Client: My target is DNA damage-inducible protein I: MRIEVSIAKTTALPSGALEALNNELSRRIDQQFPAKPSQVTVRFATANNLSVIGGLKEDKDRISEILQETWESADDWFIHDVP

My starting antibody Fv is: VH: EVQLVESGGGLVQPGGSLRLSCAASGFTFKYFFMNWVRQAPGKGLEWVGEIENEFFSYTTHYAESVKGRFTISRDDSKNSLYLQMNSLKTEDTAVYYCARSGQEFDPKKGKTVYNEPWGQGTTVTVSS VL: DIVMTQTPLSLSVTPGQPASISCKSSQSLVDSDGITYLNWVLQKPGQSPQRLIYEVSNRVSGVPDRFSGSGSGTDFTLKISRVEAEDVGVYYCMQNLDGYTFGQGTKLEIK

A model of the two together, with the target as the first chain:
Amino acid sequence: MRIEVSIAKTTALPSGALEALNNELSRRIDQQFPAKPSQVTVRFATANNLSVIGGLKEDKDRISEILQETWESADDWFIHDVP
Amino acid sequence: EVQLVESGGGLVQPGGSLRLSCAASGFTFKYFFMNWVRQAPGKGLEWVGEIENEFFSYTTHYAESVKGRFTISRDDSKNSLYLQMNSLKTEDTAVYYCARSGQEFDPKKGKTVYNEPWGQGTTVTVSS
Amino acid sequence: DIVMTQTPLSLSVTPGQPASISCKSSQSLVDSDGITYLNWVLQKPGQSPQRLIYEVSNRVSGVPDRFSGSGSGTDFTLKISRVEAEDVGVYYCMQNLDGYTFGQGTKLEIK
Repeated sequence: MRIEVSIAKTTALPSGALEALNNELSRRIDQQFPAKPSQVTVRFATANNLSVIGGLKEDKDRISEILQETWESADDWFIHDVP
Repeated sequence: EVQLVESGGGLVQPGGSLRLSCAASGFTFKYFFMNWVRQAPGKGLEWVGEIENEFFSYTTHYAESVKGRFTISRDDSKNSLYLQMNSLKTEDTAVYYCARSGQEFDPKKGKTVYNEPWGQGTTVTVSS
Repeated sequence: DIVMTQTPLSLSVTPGQPASISCKSSQSLVDSDGITYLNWVLQKPGQSPQRLIYEVSNRVSGVPDRFSGSGSGTDFTLKISRVEAEDVGVYYCMQNLDGYTFGQGTKLEIK
């Protein structure tokens, strides 16, 4: 499976957040799809998007849930100074 | 609270120059793209330009109507946005607003939050 | 620059009746990613502009479902199924494919 996450360029993110998200998503997807090789790319683009290539429709739905769970739990895997 | 305060407006003759400032507070200024938007008397909105953050090398974009005459810059250490206006024309008469980009990431399509605060504006009048 | 043309420029509507605003772009707003970069923005009297619709038809969170967007390529429509008093203001279509360009605006008034 190839998983591509696009984050709109106008999204304000702390330094290192994009790389950290890419690493954590890769980890969680590998845990939930151990029999399917996956490549995860997180990048800035003009618009927000999730693309899953080479999987079933149910795989995309589950990956969308993983992405949301990962985003909502950022305090568990991404630590940065907060003013 | 988020605040954007424009200053530096005034009366200037055609062909003159003026520099506008925007002081930002209540958010981490350096992470955001910033915009200038203007509204001429009795007219609609016109985007002037955008400056990106340090991650995107402070790249600037301009409306064709101002390209080559206006320059946007920022100083992240001072939480400040600037608009240098040269070769001013009567058509440049407007209230000038600074505005912050505010699209929040939502990984599921169909749910997007926009918090795009604007300042109160500063008036530029170009007349002979 | 991409030119955005709205019609009508002024609209007077009896409360509870539908309203429709048309927008045409001078070129296609579809990018190579398949996304169409068309937005609808409302400026209520005395307020900052607020985005209502992005990517043609997606409502921004908190926008009532009586607002709907449609269209493709260069032709777009904003519809309000039942106009309420709080809907007064100036409506702009806006492209964000290449810079930003606003239409001329449509002033919506209650009759």

Where do they meet?

Consultant: Mostly at target loops. With each chain numbered sequentially, VH Tyr31, Phe32 and Phe33 cover the target's Lys9 to Pro14 stretch. VH Glu52 forms a salt bridge with target Lys9, and VH Phe55 and Phe56 rest against target Phe44. CDR-H3 reaches target Thr10, Asn48 and the helix bearing Trp71, while VL Tyr37 lies on target Thr46 and Ala47. These structures and all the binding changes that follow are computed, not measured.

Client: What happens with VH Thr28Ile and Tyr31Phe?

Consultant: Predicted affinity decreases. VH Thr28 only grazes target Pro83, whereas VH Tyr31 lies across target Ala12, Leu13 and Pro14. Both replacements remove a hydroxyl, but the variant cannot be placed reliably, so the cause is unclear. The start remains the incumbent, the best design so far.

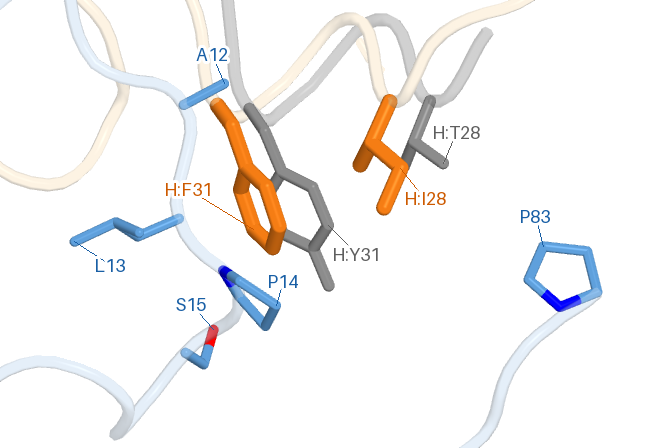
VH Thr28Ile and Tyr31Phe overlaid on the earlier pose near target Ala12, Pro14 and Pro83, with old side chains gray, new ones orange and target residues blue. Only one of the repeated predictions is pictured each time, with dashes for its possible hydrogen bonds; the discussion ignores those that don't recur across predictions.

Client: And VH Lys108Arg with VL Ile35Phe?

Consultant: This pair underperforms in silico. Beforehand, VH Lys108 leans on target Gln68 and VL Ile35 brushes target Ala47. Both side chains grow, but without a trustworthy pose, crowding is only a guess.

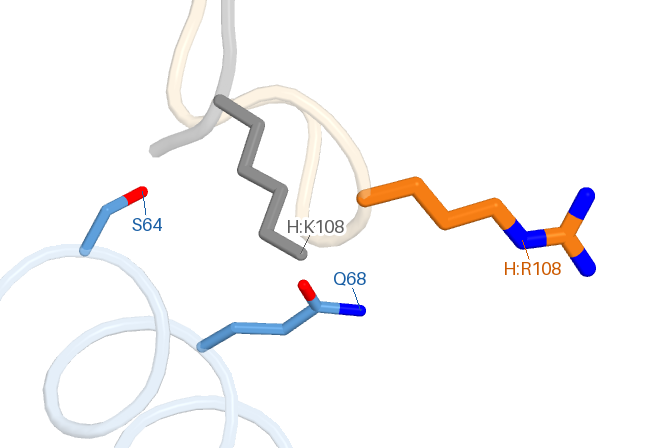
VH Lys108Arg overlaid on the earlier pose beside target Ser64 and Gln68.

Client: What if VH Lys108Arg comes with VH Phe105Ile?

Consultant: The modelled interaction gets weaker. VH Phe105 sits against target Asn48 and Trp71, and isoleucine may be a poor substitute for its flat ring. However, the new contacts are uncertain, and the arginine could also contribute.

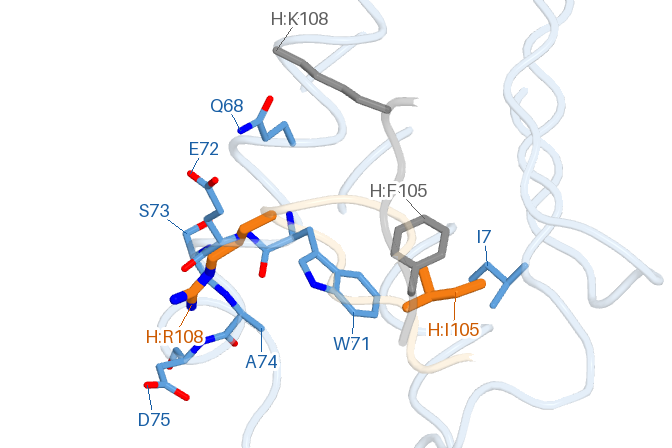
VH Phe105Ile and Lys108Arg overlaid on the earlier pose near target Gln68 and Trp71.

Client: How about VH Asp106Thr with VL Tyr100Asn?

Consultant: Predicted affinity drops. VH Asp106 has no consistent target partner, and VL Tyr100 hardly reaches target Thr10. Those contacts do not explain the loss, and the variant has no dependable pose.

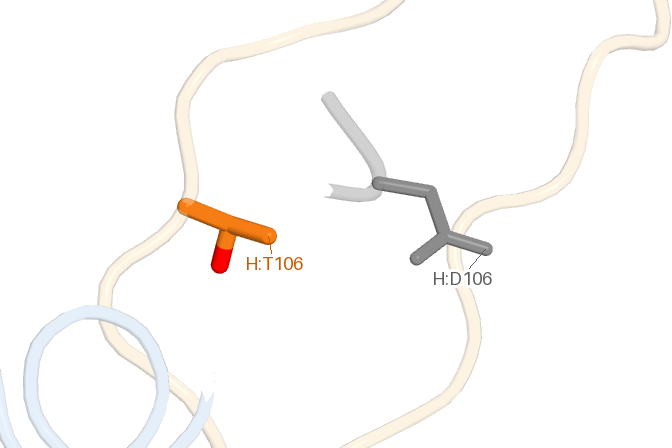
VH Asp106Thr overlaid on the earlier pose, with no target residue close enough to draw.

Client: What do VH Phe55Glu and VL Tyr37Leu do?

Consultant: Predicted affinity increases, and this becomes the incumbent. VH Glu55 gives up most of the contact with target Phe44, and VL Leu37 keeps target Thr46 but loses Ala47. Meanwhile, VL Asp33 gains a salt bridge with target Arg43. Removing the rings may let the partners settle differently, though neither replacement can be credited alone.

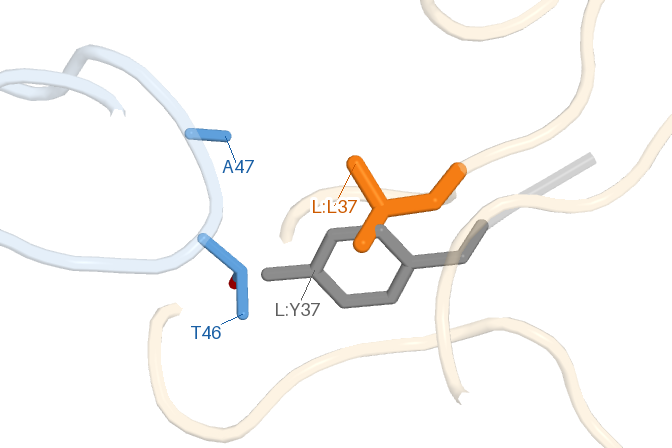
VL Tyr37Leu beside target Thr46 and Ala47.

Client: From there, what about VH Phe33Asp with VL Asp33Arg?

Consultant: The modelled interaction gets much weaker. In the incumbent, VH Phe33 covers target Lys9 and Thr10, while VL Asp33 hydrogen-bonds to target Ser6 and pairs with Arg43. No reliable pose emerges, but losing the ring and putting a positive charge near target Arg43 are both plausible costs.

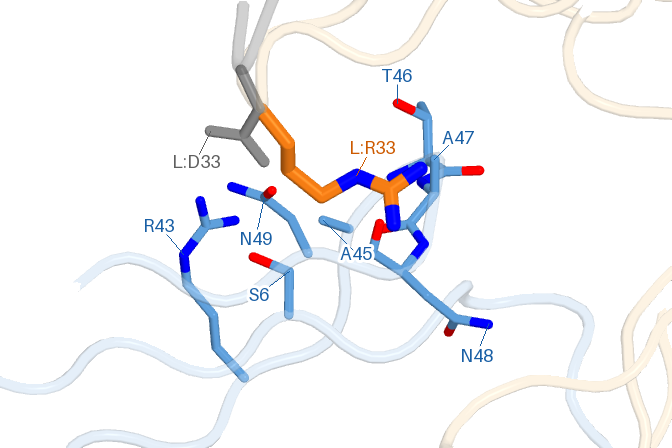
VL Asp33Arg overlaid on the earlier pose near target Ser6 and Arg43.

Client: And VH Lys109Arg with VH Gly110Phe?

Consultant: Predicted affinity is about unchanged, so the incumbent stays. Both original residues skim the target helix. VH Phe110 now nestles among target Val5, Ile7, Asn48, Leu67 and Trp71, and the loop gains backbone hydrogen bonds to target Gln68 and Trp71. Losses elsewhere may offset this: VH Tyr31 leaves target Leu13, and VH Gln103 loses its backbone bond with target Ala12.

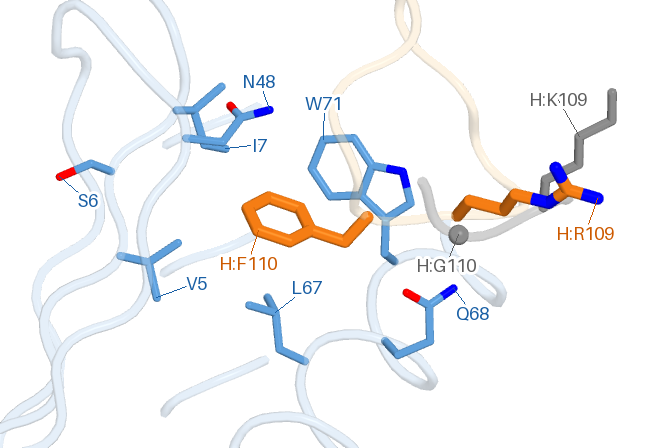
VH Lys109Arg and Gly110Phe near target Ile7, Gln68 and Trp71, with the old binder overlaid on the new pose.

Client: What does VH Gln103Tyr do alone?

Consultant: It underperforms badly in silico. The glutamine hydrogen-bonds to target Thr10, and its backbone pairs with that of target Ala12. A rigid ring may fit this polar spot poorly, although its placement is uncertain.

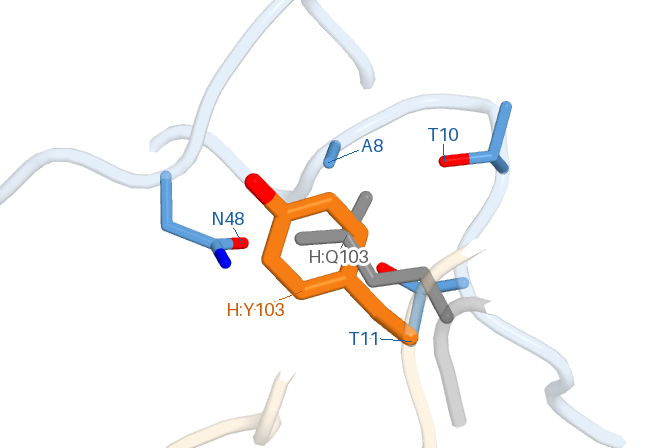
VH Gln103Tyr near target Ala8, Thr10, Thr11 and Asn48.

Client: And VH Gln103Tyr together with VH Pro107Phe?

Consultant: Predicted affinity decreases against the incumbent. VH Tyr103 touches target Ala8 and Thr11 and keeps the backbone bond, but lacks the hydrogen bond to target Thr10. Where proline grazes the helix, VH Phe107 contacts target Pro14, Ala74, Phe78 and His80. That packing may soften the tyrosine's penalty without cancelling it.

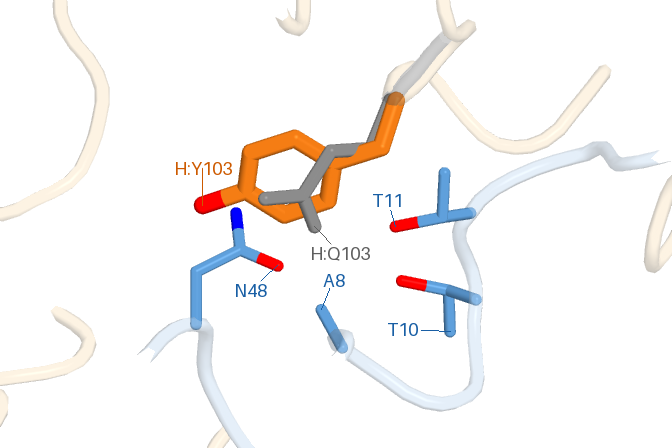
VH Gln103Tyr in the paired variant, beside target Ala8, Thr10 and Thr11.

Client: What about VH Gln103Ser with VH Tyr31Phe?

Consultant: The modelled interaction holds roughly level, and neither is carried forward. VH Phe31 covers the same three target residues as tyrosine. VH Ser103 hydrogen-bonds to target Thr10 and Thr11, suggesting that a small polar side chain can stand in for glutamine.

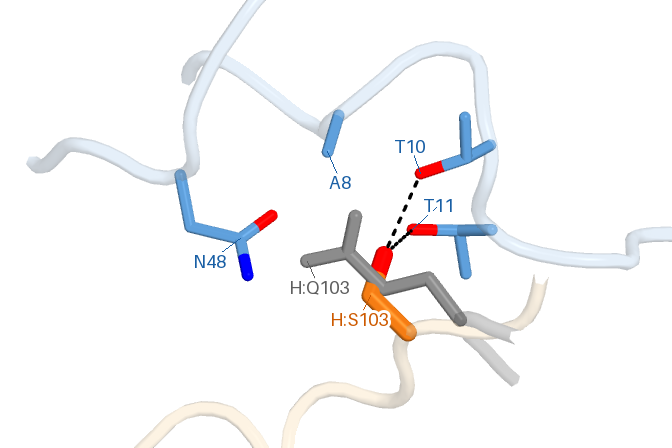
VH Gln103Ser beside target Thr10 and Thr11.

Client: How does the trial of VH Ser101Thr go?

Consultant: It outperforms in silico and becomes the incumbent. Either residue only brushes target Thr10, so the effect looks indirect. VH Tyr31 gains packing and a hydrogen bond with target Asp81, and VH Gln103 trades its hydrogen bond to target Thr10 for one between their backbones. Threonine's branched side chain may adjust the shape of CDR-H3.

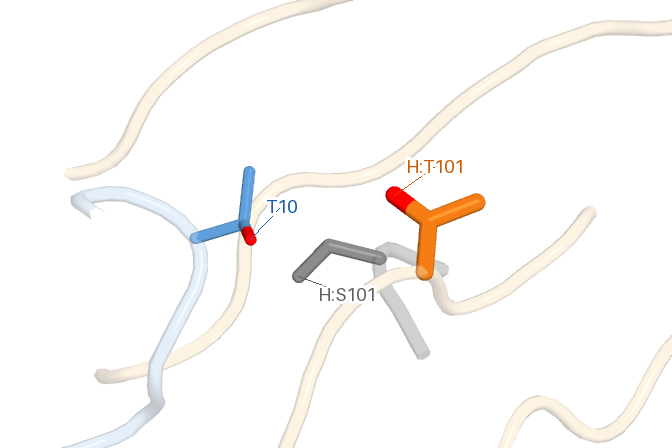
VH Ser101Thr beside target Thr10.

Client: What follows from VH Phe56Tyr and VL Glu55Asp?

Consultant: A large decrease in predicted affinity. VH Tyr56 still lies against target Lys9 and Phe44, while the shorter VL Asp55 stays near target Ala47 and loses only a faint contact with Asn48. Such small differences do not explain the drop.

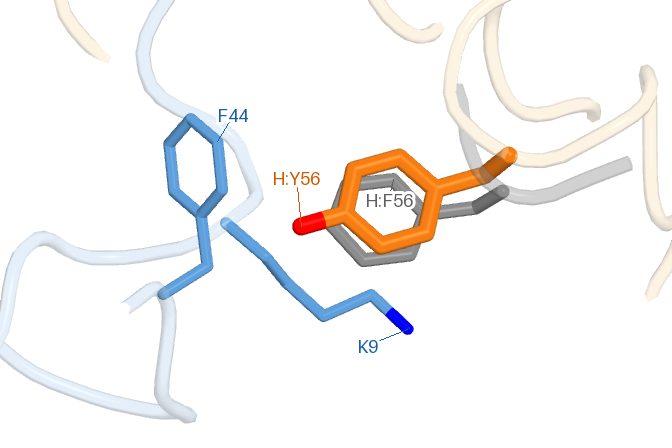
VH Phe56Tyr beside target Lys9 and Phe44.

Client: And VH Thr112Leu with VL Asp31Ser?

Consultant: The modelled interaction gets much stronger, making this the incumbent. VH Leu112 keeps threonine's contact with target Thr11 and also reaches Trp71, whose ring suits a hydrophobic partner. VL Ser31 settles against target Thr46, which aspartate scarcely reaches. VH Gln103 gains a hydrogen bond to target Asn48 while giving up contacts with Thr10 and Thr11. Closer packing at either replaced position could account for the gain.

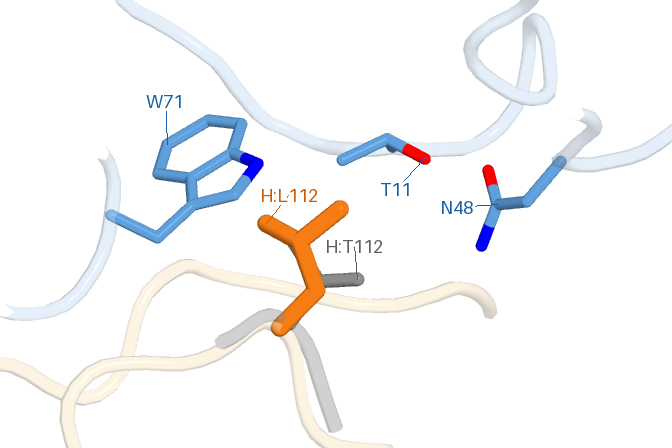
VH Thr112Leu near target Thr11, Asn48 and Trp71.

Client: What about VH Phe56Ile with VL Ser31Leu?

Consultant: Predicted affinity falls. VH Ile56 loses target Lys9 and only skims Phe44. VL Leu31 retains target Thr46, and VL Ile35 picks up target Asn49, so the missing aromatic ring is the likelier cause, though it is not isolated.

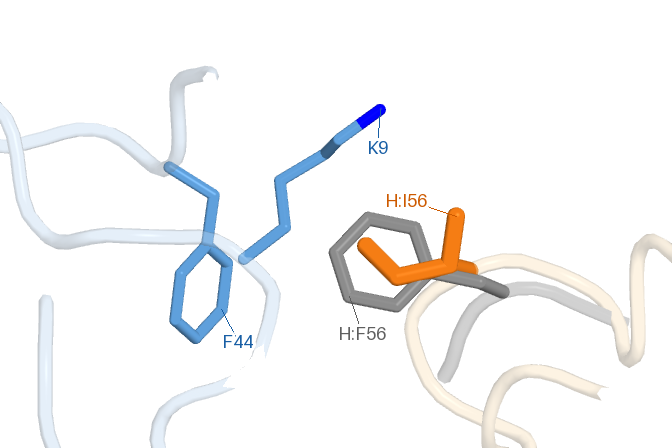
VH Phe56Ile beside target Lys9 and Phe44.

Client: How do VH Leu112Pro and VL Asp98Asn fare?

Consultant: They underperform by a wide margin in silico. VH Pro112 still meets target Thr11 and Trp71, and VL position 98 has no lasting target contact either way. The contacts leave this unexplained, although proline could strain the loop's backbone.

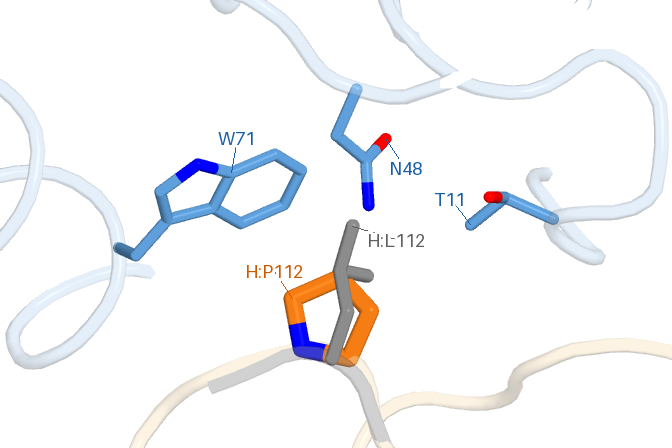
VH Leu112Pro near target Thr11, Asn48 and Trp71.

Client: And VH Phe33Lys with VL Asp33Glu?

Consultant: Predicted affinity decreases sharply. VH Lys33 loses the ring's packing on target Lys9 and Thr10, the salt bridge from VH Glu52 to target Lys9 disappears, and VH Tyr31 leaves target Ala12. VL Glu33 turns light contacts into packing on target Ala45 and a hydrogen bond to Thr46, apparently too little to compensate.

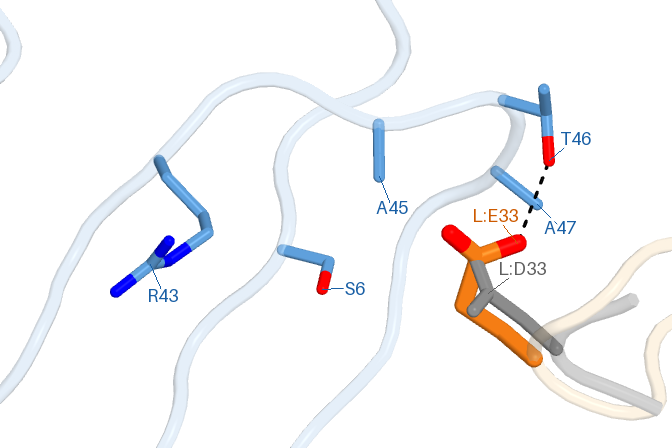
VL Asp33Glu near target Arg43, Ala45 and Thr46.

Client: Which design ranks highest overall?

Consultant: The one carrying VH Phe55Glu, Ser101Thr and Thr112Leu with VL Asp31Ser and Tyr37Leu. Its predicted affinity is far above the start's, and its interface is modelled with confidence.

Its sequence is: VH: EVQLVESGGGLVQPGGSLRLSCAASGFTFKYFFMNWVRQAPGKGLEWVGEIENEEFSYTTHYAESVKGRFTISRDDSKNSLYLQMNSLKTEDTAVYYCARTGQEFDPKKGKLVYNEPWGQGTTVTVSS VL: DIVMTQTPLSLSVTPGQPASISCKSSQSLVSSDGITLLNWVLQKPGQSPQRLIYEVSNRVSGVPDRFSGSGSGTDFTLKISRVEAEDVGVYYCMQNLDGYTFGQGTKLEIK

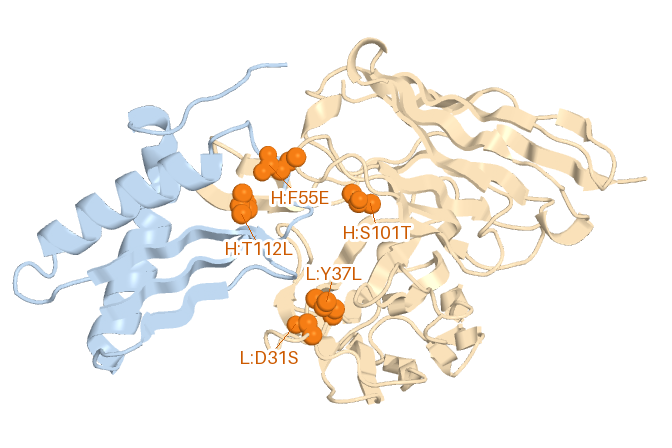
The final complex, with the target pale blue, the binder pale orange and side chains that differ from the start as orange spheres.

Client: So what does this target want from a binder?

Consultant: The predictions favor aromatic rings at VH 31, 32, 33 and 56, covering the target's Lys9 to Pro14 loop and Phe44, with acidic VH Glu52 pairing with target Lys9. In CDR-H3, they favor threonine at VH 101, a polar hydrogen-bonding residue such as glutamine at VH 103, and hydrophobic VH Phe105 and Leu112 against target Trp71. Around target Thr46, they favor small VL Ser31 and aliphatic VL Leu37, though each arrives with a VH replacement.

They disfavor tyrosine at VH 103. On evidence from paired replacements only, they also argue against either charge at VH 33, tyrosine or isoleucine at VH 56, and proline at VH 112. Extra bulk that adds contacts need not raise predicted affinity, so check that the existing hold on the target loop survives.